# Mutating a minibinder against a Rhodobacterales universal stress protein

The target, a universal stress protein from Rhodobacterales: MTKTVLVAVDLAHREDQAALLKRAEQMADLDGATLAVVTVLPDFKMSMVSTFFSDQHTHDMAEETRKALHAFVLETLGHDDDVKHIVRMGNVYEEVLQTAKELGADLIVVGAHRPDLADYLMGPNAARVARHAKCSVLIAR

The starting binder, 80 residues long: MTIKEIRKRIVELFKEAQKADFPRFLEILHEIKEALDELKRLKKEARENGEEEDEEDEFTEEDEEAFREVPRYMKEIRRQ

Let's begin with the site. The binder's second helix lay across target loops carrying Leu11 to His13 and Pro42 to Val49. Its first helix reached target Val49, Phe52 and Phe53, and its third met target His57, Asp60 and Glu64. Every structure and outcome here is a model's prediction, plausible but untested. Each design was compared with the reference, the best binder up to that point.

## Leu36 to Ile, Phe67 to Tyr

Binder Leu36 touched target Phe44, Met48 and Val49; binder Phe67 touched that valine too. The variant was predicted to bind less tightly than the reference. The tyrosine added target Phe52, but the isoleucine lost Met48, perhaps because its earlier branching fitted less well.

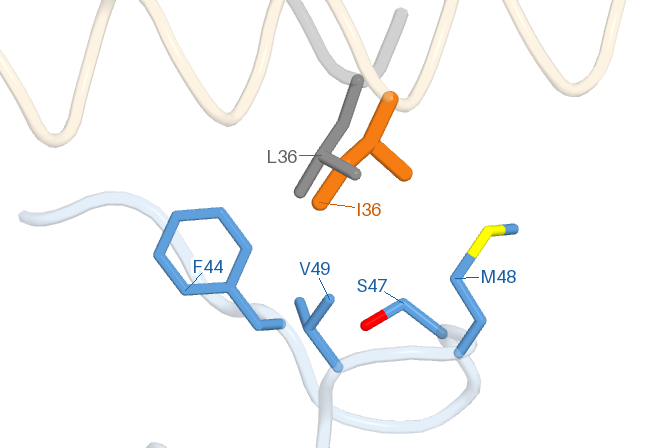
Leu36 to Ile beside target Phe44, Met48 and Val49, with the old side chain gray, the new orange and the target blue. Throughout, dashed lines are the polar contacts of just the one model drawn; only those that persist from model to model count as bonds in the text.

## Phe22 to Lys, His30 to Val

Binder Phe22 rested on target Glu64 and Thr65, and binder His30 on target Ala12, His13 and Pro42. Swapped in, these mutations severely impaired modelled binding. No reliable pose emerged, so we can only suspect that one or both rings had anchored the second helix.

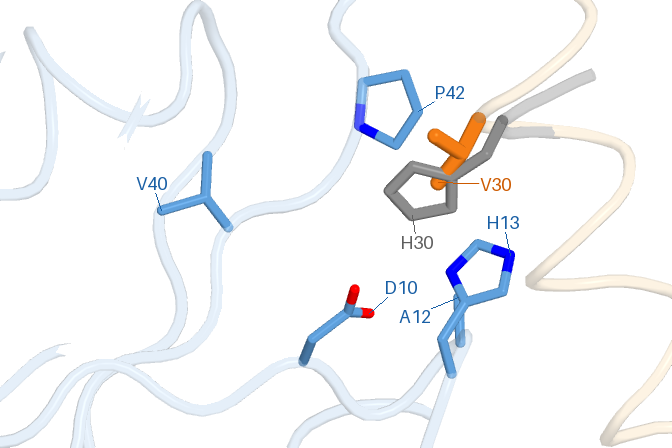
His30 to Val near target Ala12, His13 and Pro42.

## Phe14 to Met, Tyr73 to Lys

Binder Phe14 met target Val49, Phe52 and Phe53, while binder Tyr73 met target Glu64. This pair yielded a binder expected to grip less firmly. The methionine only grazed target Val49 and the lysine found no lasting partner, so either loss of packing could be responsible.

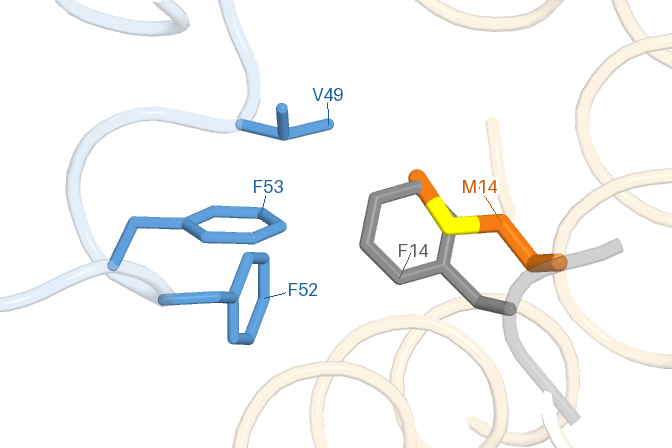
Phe14 to Met beside target Val49, Phe52 and Phe53.

## Leu26 to Val, Leu29 to Met

Binder Leu26 covered target Leu11 and Ala12; binder Leu29 touched target Phe44, Phe53 and Met61. Per the model, these mutations probably lowered affinity. The valine shifted to target Leu41, and the methionine traded target Met61 for Pro42, suggesting a poorer hydrophobic fit.

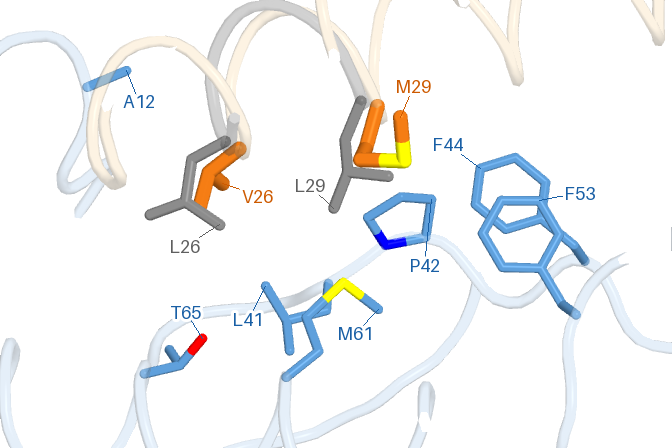
Leu26 to Val and Leu29 to Met near target Leu41, Pro42 and Phe44.

## Leu26 to Val, Leu29 to Met, Ile32 to Glu

The same pair returned with a mutation at binder Ile32, which lay against target Phe44. Predicted binding was far weaker than the reference's, with no dependable pose. Only the glutamate distinguished this design from the previous one, so a charge against that ring likely caused the extra damage.

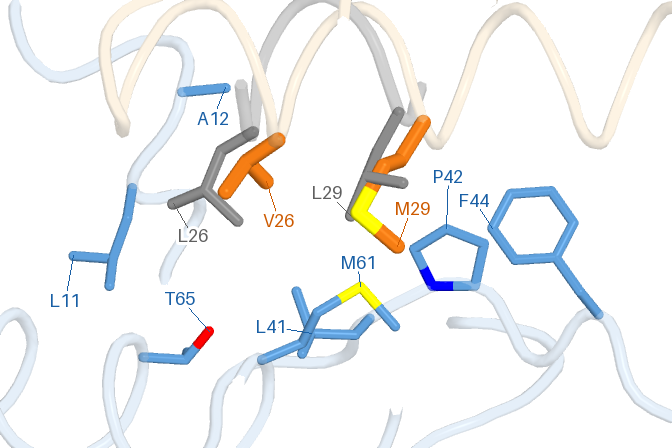
Leu26 to Val and Leu29 to Met near target Leu11, Ala12 and Phe44.

## Pro71 to Gly, Arg78 to His

In the third helix, binder Pro71 touched target Phe52, and binder Arg78 formed a salt bridge with target Asp60. These mutations boosted computed binding, making this design the reference. The glycine's backbone hydrogen-bonded to target His57. The histidine lay against target Asp60, Glu63 and Glu64, hydrogen-bonding to the last. Removing proline may have let the helix settle closer, though neither mutation was tested alone.

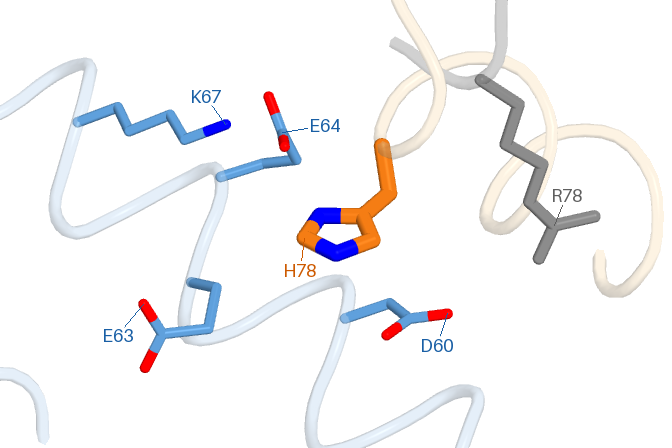
Arg78 to His near target Asp60, Glu63 and Glu64, with the old binder laid onto the new pose.

## Phe59 to Val, Glu64 to Val

Binder Phe59, in a loop, now had no regular partner, while binder Glu64 touched target Phe52. Two valines gave a much weaker predicted grip. The first brushed target Met48 and the second kept Phe52, so these contacts explain little. Perhaps the binder's own fold suffered.

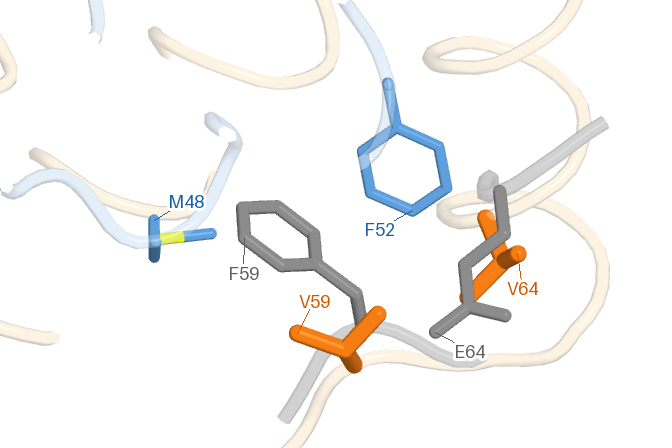
Phe59 to Val and Glu64 to Val beside target Met48 and Phe52.

## Glu27 to Asn, Lys33 to Val

Binder Glu27 hydrogen-bonded to target His13, and binder Lys33 stretched along target Pro42, Asp43 and Phe44. Affinity probably fell, according to the model. The asparagine kept contact without the hydrogen bond, and the valine missed target Asp43. Both may have been too short.

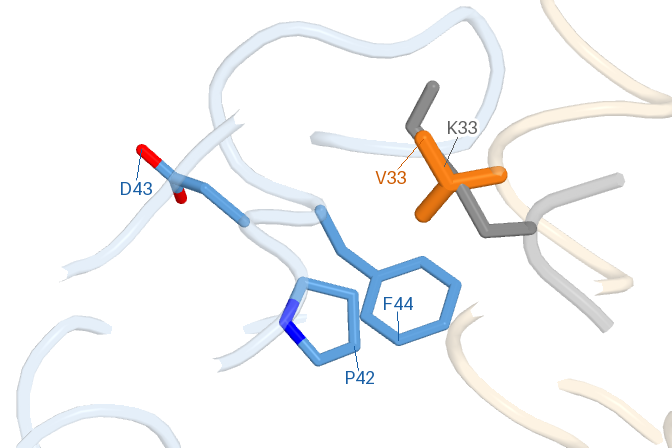
Lys33 to Val beside target Pro42, Asp43 and Phe44.

## Glu64 to Lys, Lys75 to Ser

Binder Glu64 leaned on target Phe52, and binder Lys75 scarcely reached target Asp60. This variant was predicted to bind more tightly and became the reference. The new lysine retained target Phe52, while the serine hydrogen-bonded to target Asp60. A short hydroxyl plausibly suited that carboxylate, though the pair shares the credit.

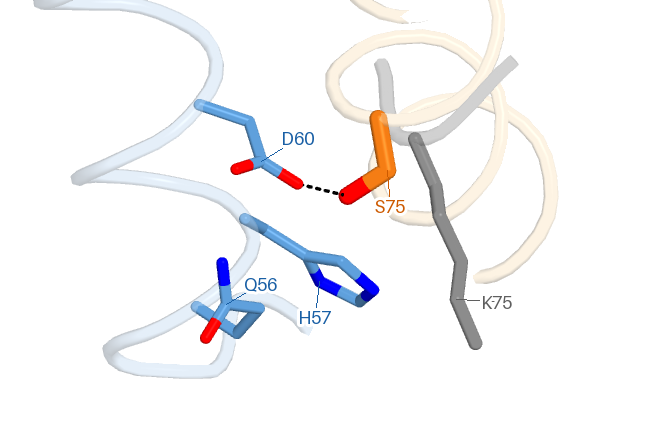
Lys75 to Ser near target Gln56, His57 and Asp60.

## Phe25 to Tyr, Glu27 to Phe, Lys40 to Met

Binder Phe25 contacted target Met61, binder Glu27 target His13, and binder Lys40, faintly, target Met46. Together, the mutations impaired modelled binding. The new phenylalanine kept target His13, and the methionine skimmed target Met46 and Met48. The tyrosine exchanged Met61 packing for a hydrogen bond to target His57, possibly a poor trade.

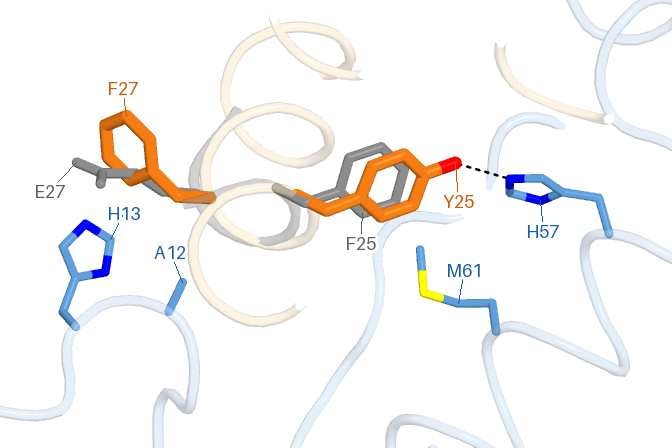
Phe25 to Tyr and Glu27 to Phe near target His13, His57 and Met61.

## Glu12 to Ser, Leu39 to Tyr, Glu51 to Ile

Of these binder residues, only Leu39 had a consistent partner, target Met48. The resulting binder was expected to grip about as firmly, and the reference stayed. Tyrosine kept that contact and the others remained uninvolved, suggesting room for a ring here.

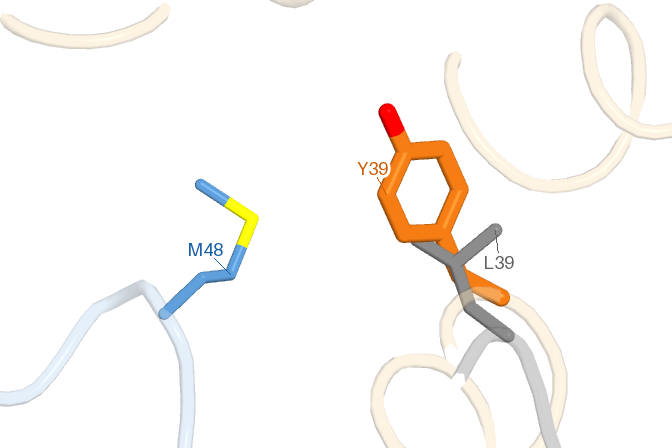
Leu39 to Tyr beside target Met48.

## Phe14 to Asn, Lys33 to Arg, Ser75 to Val

Binder Phe14 touched target Val49 and Phe53, binder Lys33 spanned target Pro42 to Phe44, and binder Ser75 bonded to target Asp60. The model pointed to much lower affinity. The arginine hydrogen-bonded to target Asp43's backbone, but the asparagine lost the hydrophobic contacts and the valine lacked serine's hydroxyl. Those losses likely outweighed the gain.

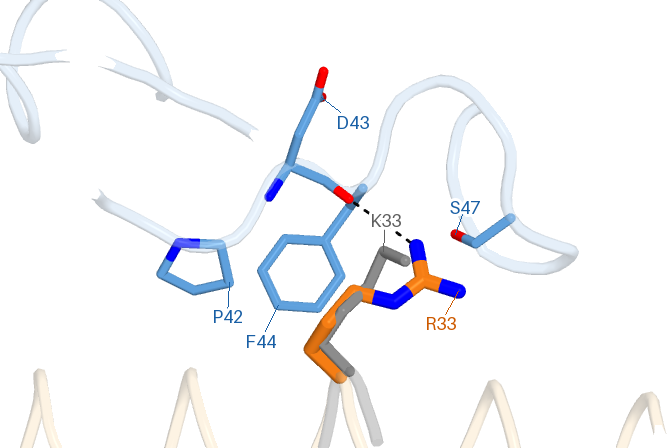
Lys33 to Arg beside target Pro42, Asp43 and Phe44.

## Pro23 to Gly, Lys40 to Ile

Binder Pro23 grazed target Leu11 and Ala12, as binder Lys40 did target Met46. This variant was predicted to bind about as tightly, leaving the reference in place. Glycine brushed target Ala12 and isoleucine met target Met48; both positions seemed peripheral.

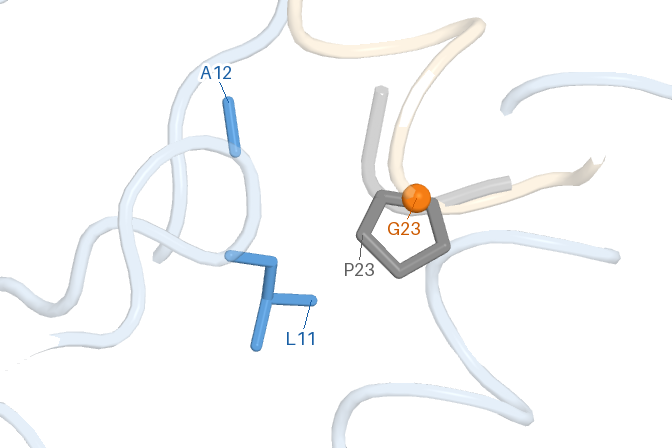
Pro23 to Gly beside target Leu11 and Ala12.

## His30 to Ile, Lys64 to Trp, His78 to Tyr

Binder His30 hydrogen-bonded to target Val40's backbone, binder Lys64 touched target Phe52, and binder His78 hydrogen-bonded to target Glu64. Swapping all three sharply impaired computed binding. The tryptophan added target Met48, and the isoleucine and tyrosine kept some packing, but both histidine hydrogen bonds vanished, a plausible cause.

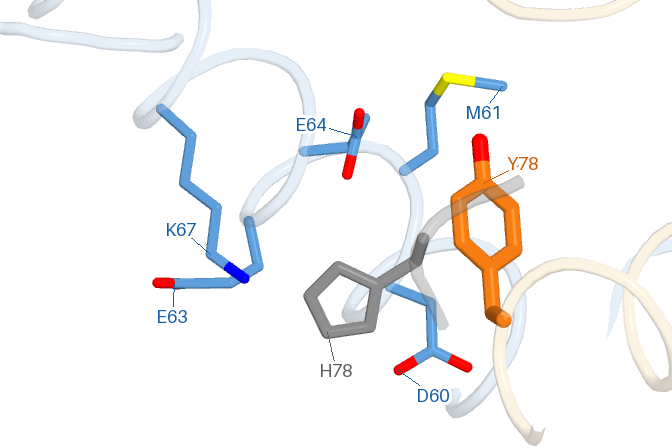
His78 to Tyr near target Asp60, Glu63 and Glu64.

## Phe14 to Met, Pro23 to Thr, Arg79 to Asn

Binder Phe14 sat on target Val49 and Phe53. Binder Pro23 skimmed target Leu11 and Ala12, and binder Arg79 skimmed target Asp60. This combination gave a firmer predicted grip and became the reference. Methionine now kept both partners, unlike in its earlier appearance. Threonine also brushed target Arg14, and asparagine made no stable contact. These small shifts leave the gain unexplained.

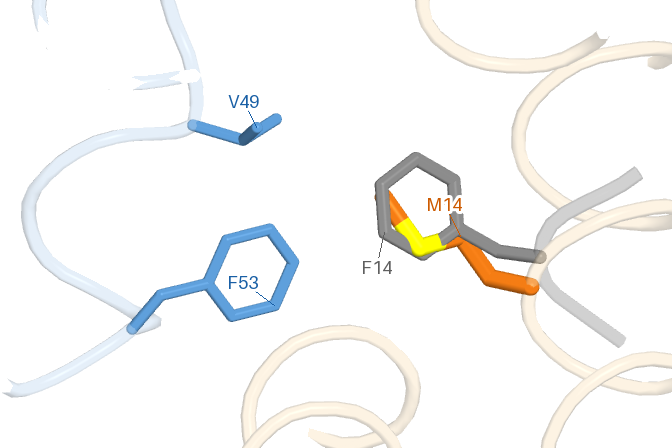
Phe14 to Met beside target Val49 and Phe53.

## Glu27 to Val, Ile32 to Trp, Arg68 to Trp

Binder Glu27, Ile32 and Arg68 touched target His13, Phe44 and Phe52, respectively. Per the model, affinity probably dropped steeply. The valine moved to target Ala12, and binder Trp68 kept target Phe52. Binder Trp32 spread onto target Val49 and Phe53 while binder Met14 lost both, which suggests crowding.

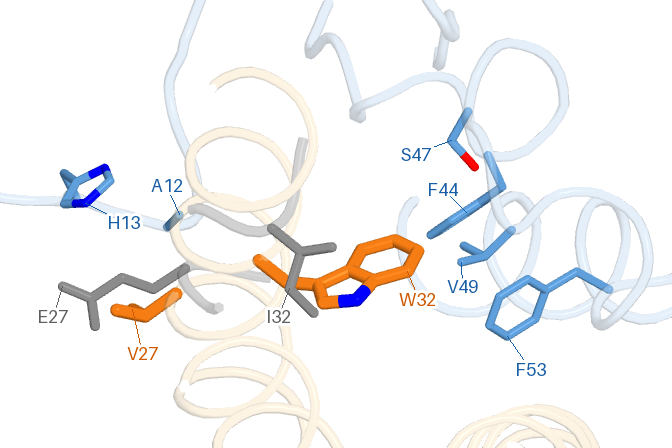
Glu27 to Val and Ile32 to Trp near target Ala12, Phe44, Val49 and Phe53.

## Lys40 to Glu, Asp57 to Tyr, Arg72 to Glu

Binder Lys40 and Arg72 lightly touched target Met46 and His57, respectively; binder Asp57 had no steady partner. Predicted binding was about as tight, so the reference stood. Binder Glu40 reached target Met48 and the other two changed little, suggesting that charge mattered little at these edges.

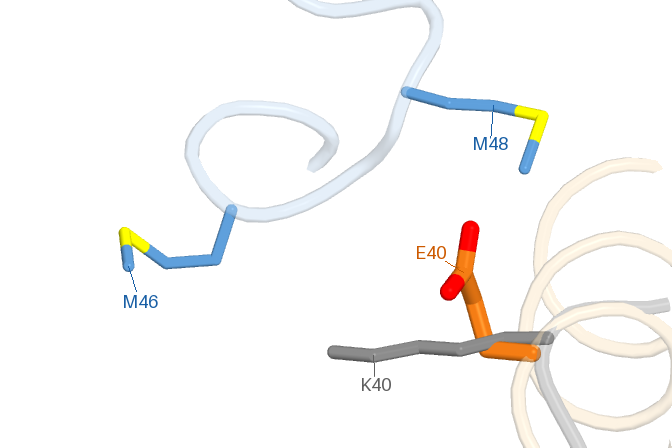
Lys40 to Glu beside target Met46 and Met48.

## What this target wants

The best design carried Phe14 to Met, Pro23 to Thr, Glu64 to Lys, Pro71 to Gly, Lys75 to Ser, Arg78 to His and Arg79 to Asn. It was predicted to bind far better than the starting binder, with a confidently modelled interface.

Its sequence: MTIKEIRKRIVELMKEAQKADFTRFLEILHEIKEALDELKRLKKEARENGEEEDEEDEFTEEDKEAFREVGRYMSEIHNQ

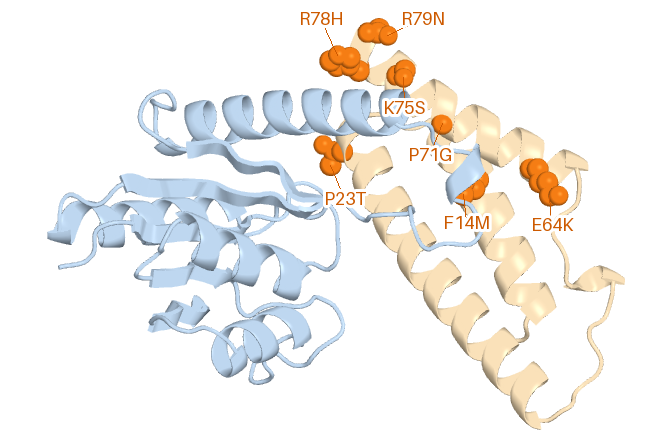
The final complex, with the target pale blue, the binder pale orange and side chains that differ from the start as orange spheres.

Since mutations came in groups, most single-position lessons are inferences. The predictions favored a closely fitted hydrophobic center: binder Leu29, Ile32 and Leu36 against target Phe44, binder Met14 and Phe67 around target Val49, and binder Phe22, Phe25, Leu26 and Met74 around target Met61.

Around that center, they favored polar groups with the right reach: binder Glu27, His30 and Lys33 along the target's loops, and binder Ser75 and His78 at target Asp60 and Glu64. Binder Gly71 offered its backbone to target His57, and binder Lys64 lay along target Phe52. Binder positions 39 and 40 appeared tolerant.

The predictions argued against charge or great bulk at binder position 32, a small polar residue at 14, and replacing the binder's His30, Ser75 or His78 with more hydrophobic side chains.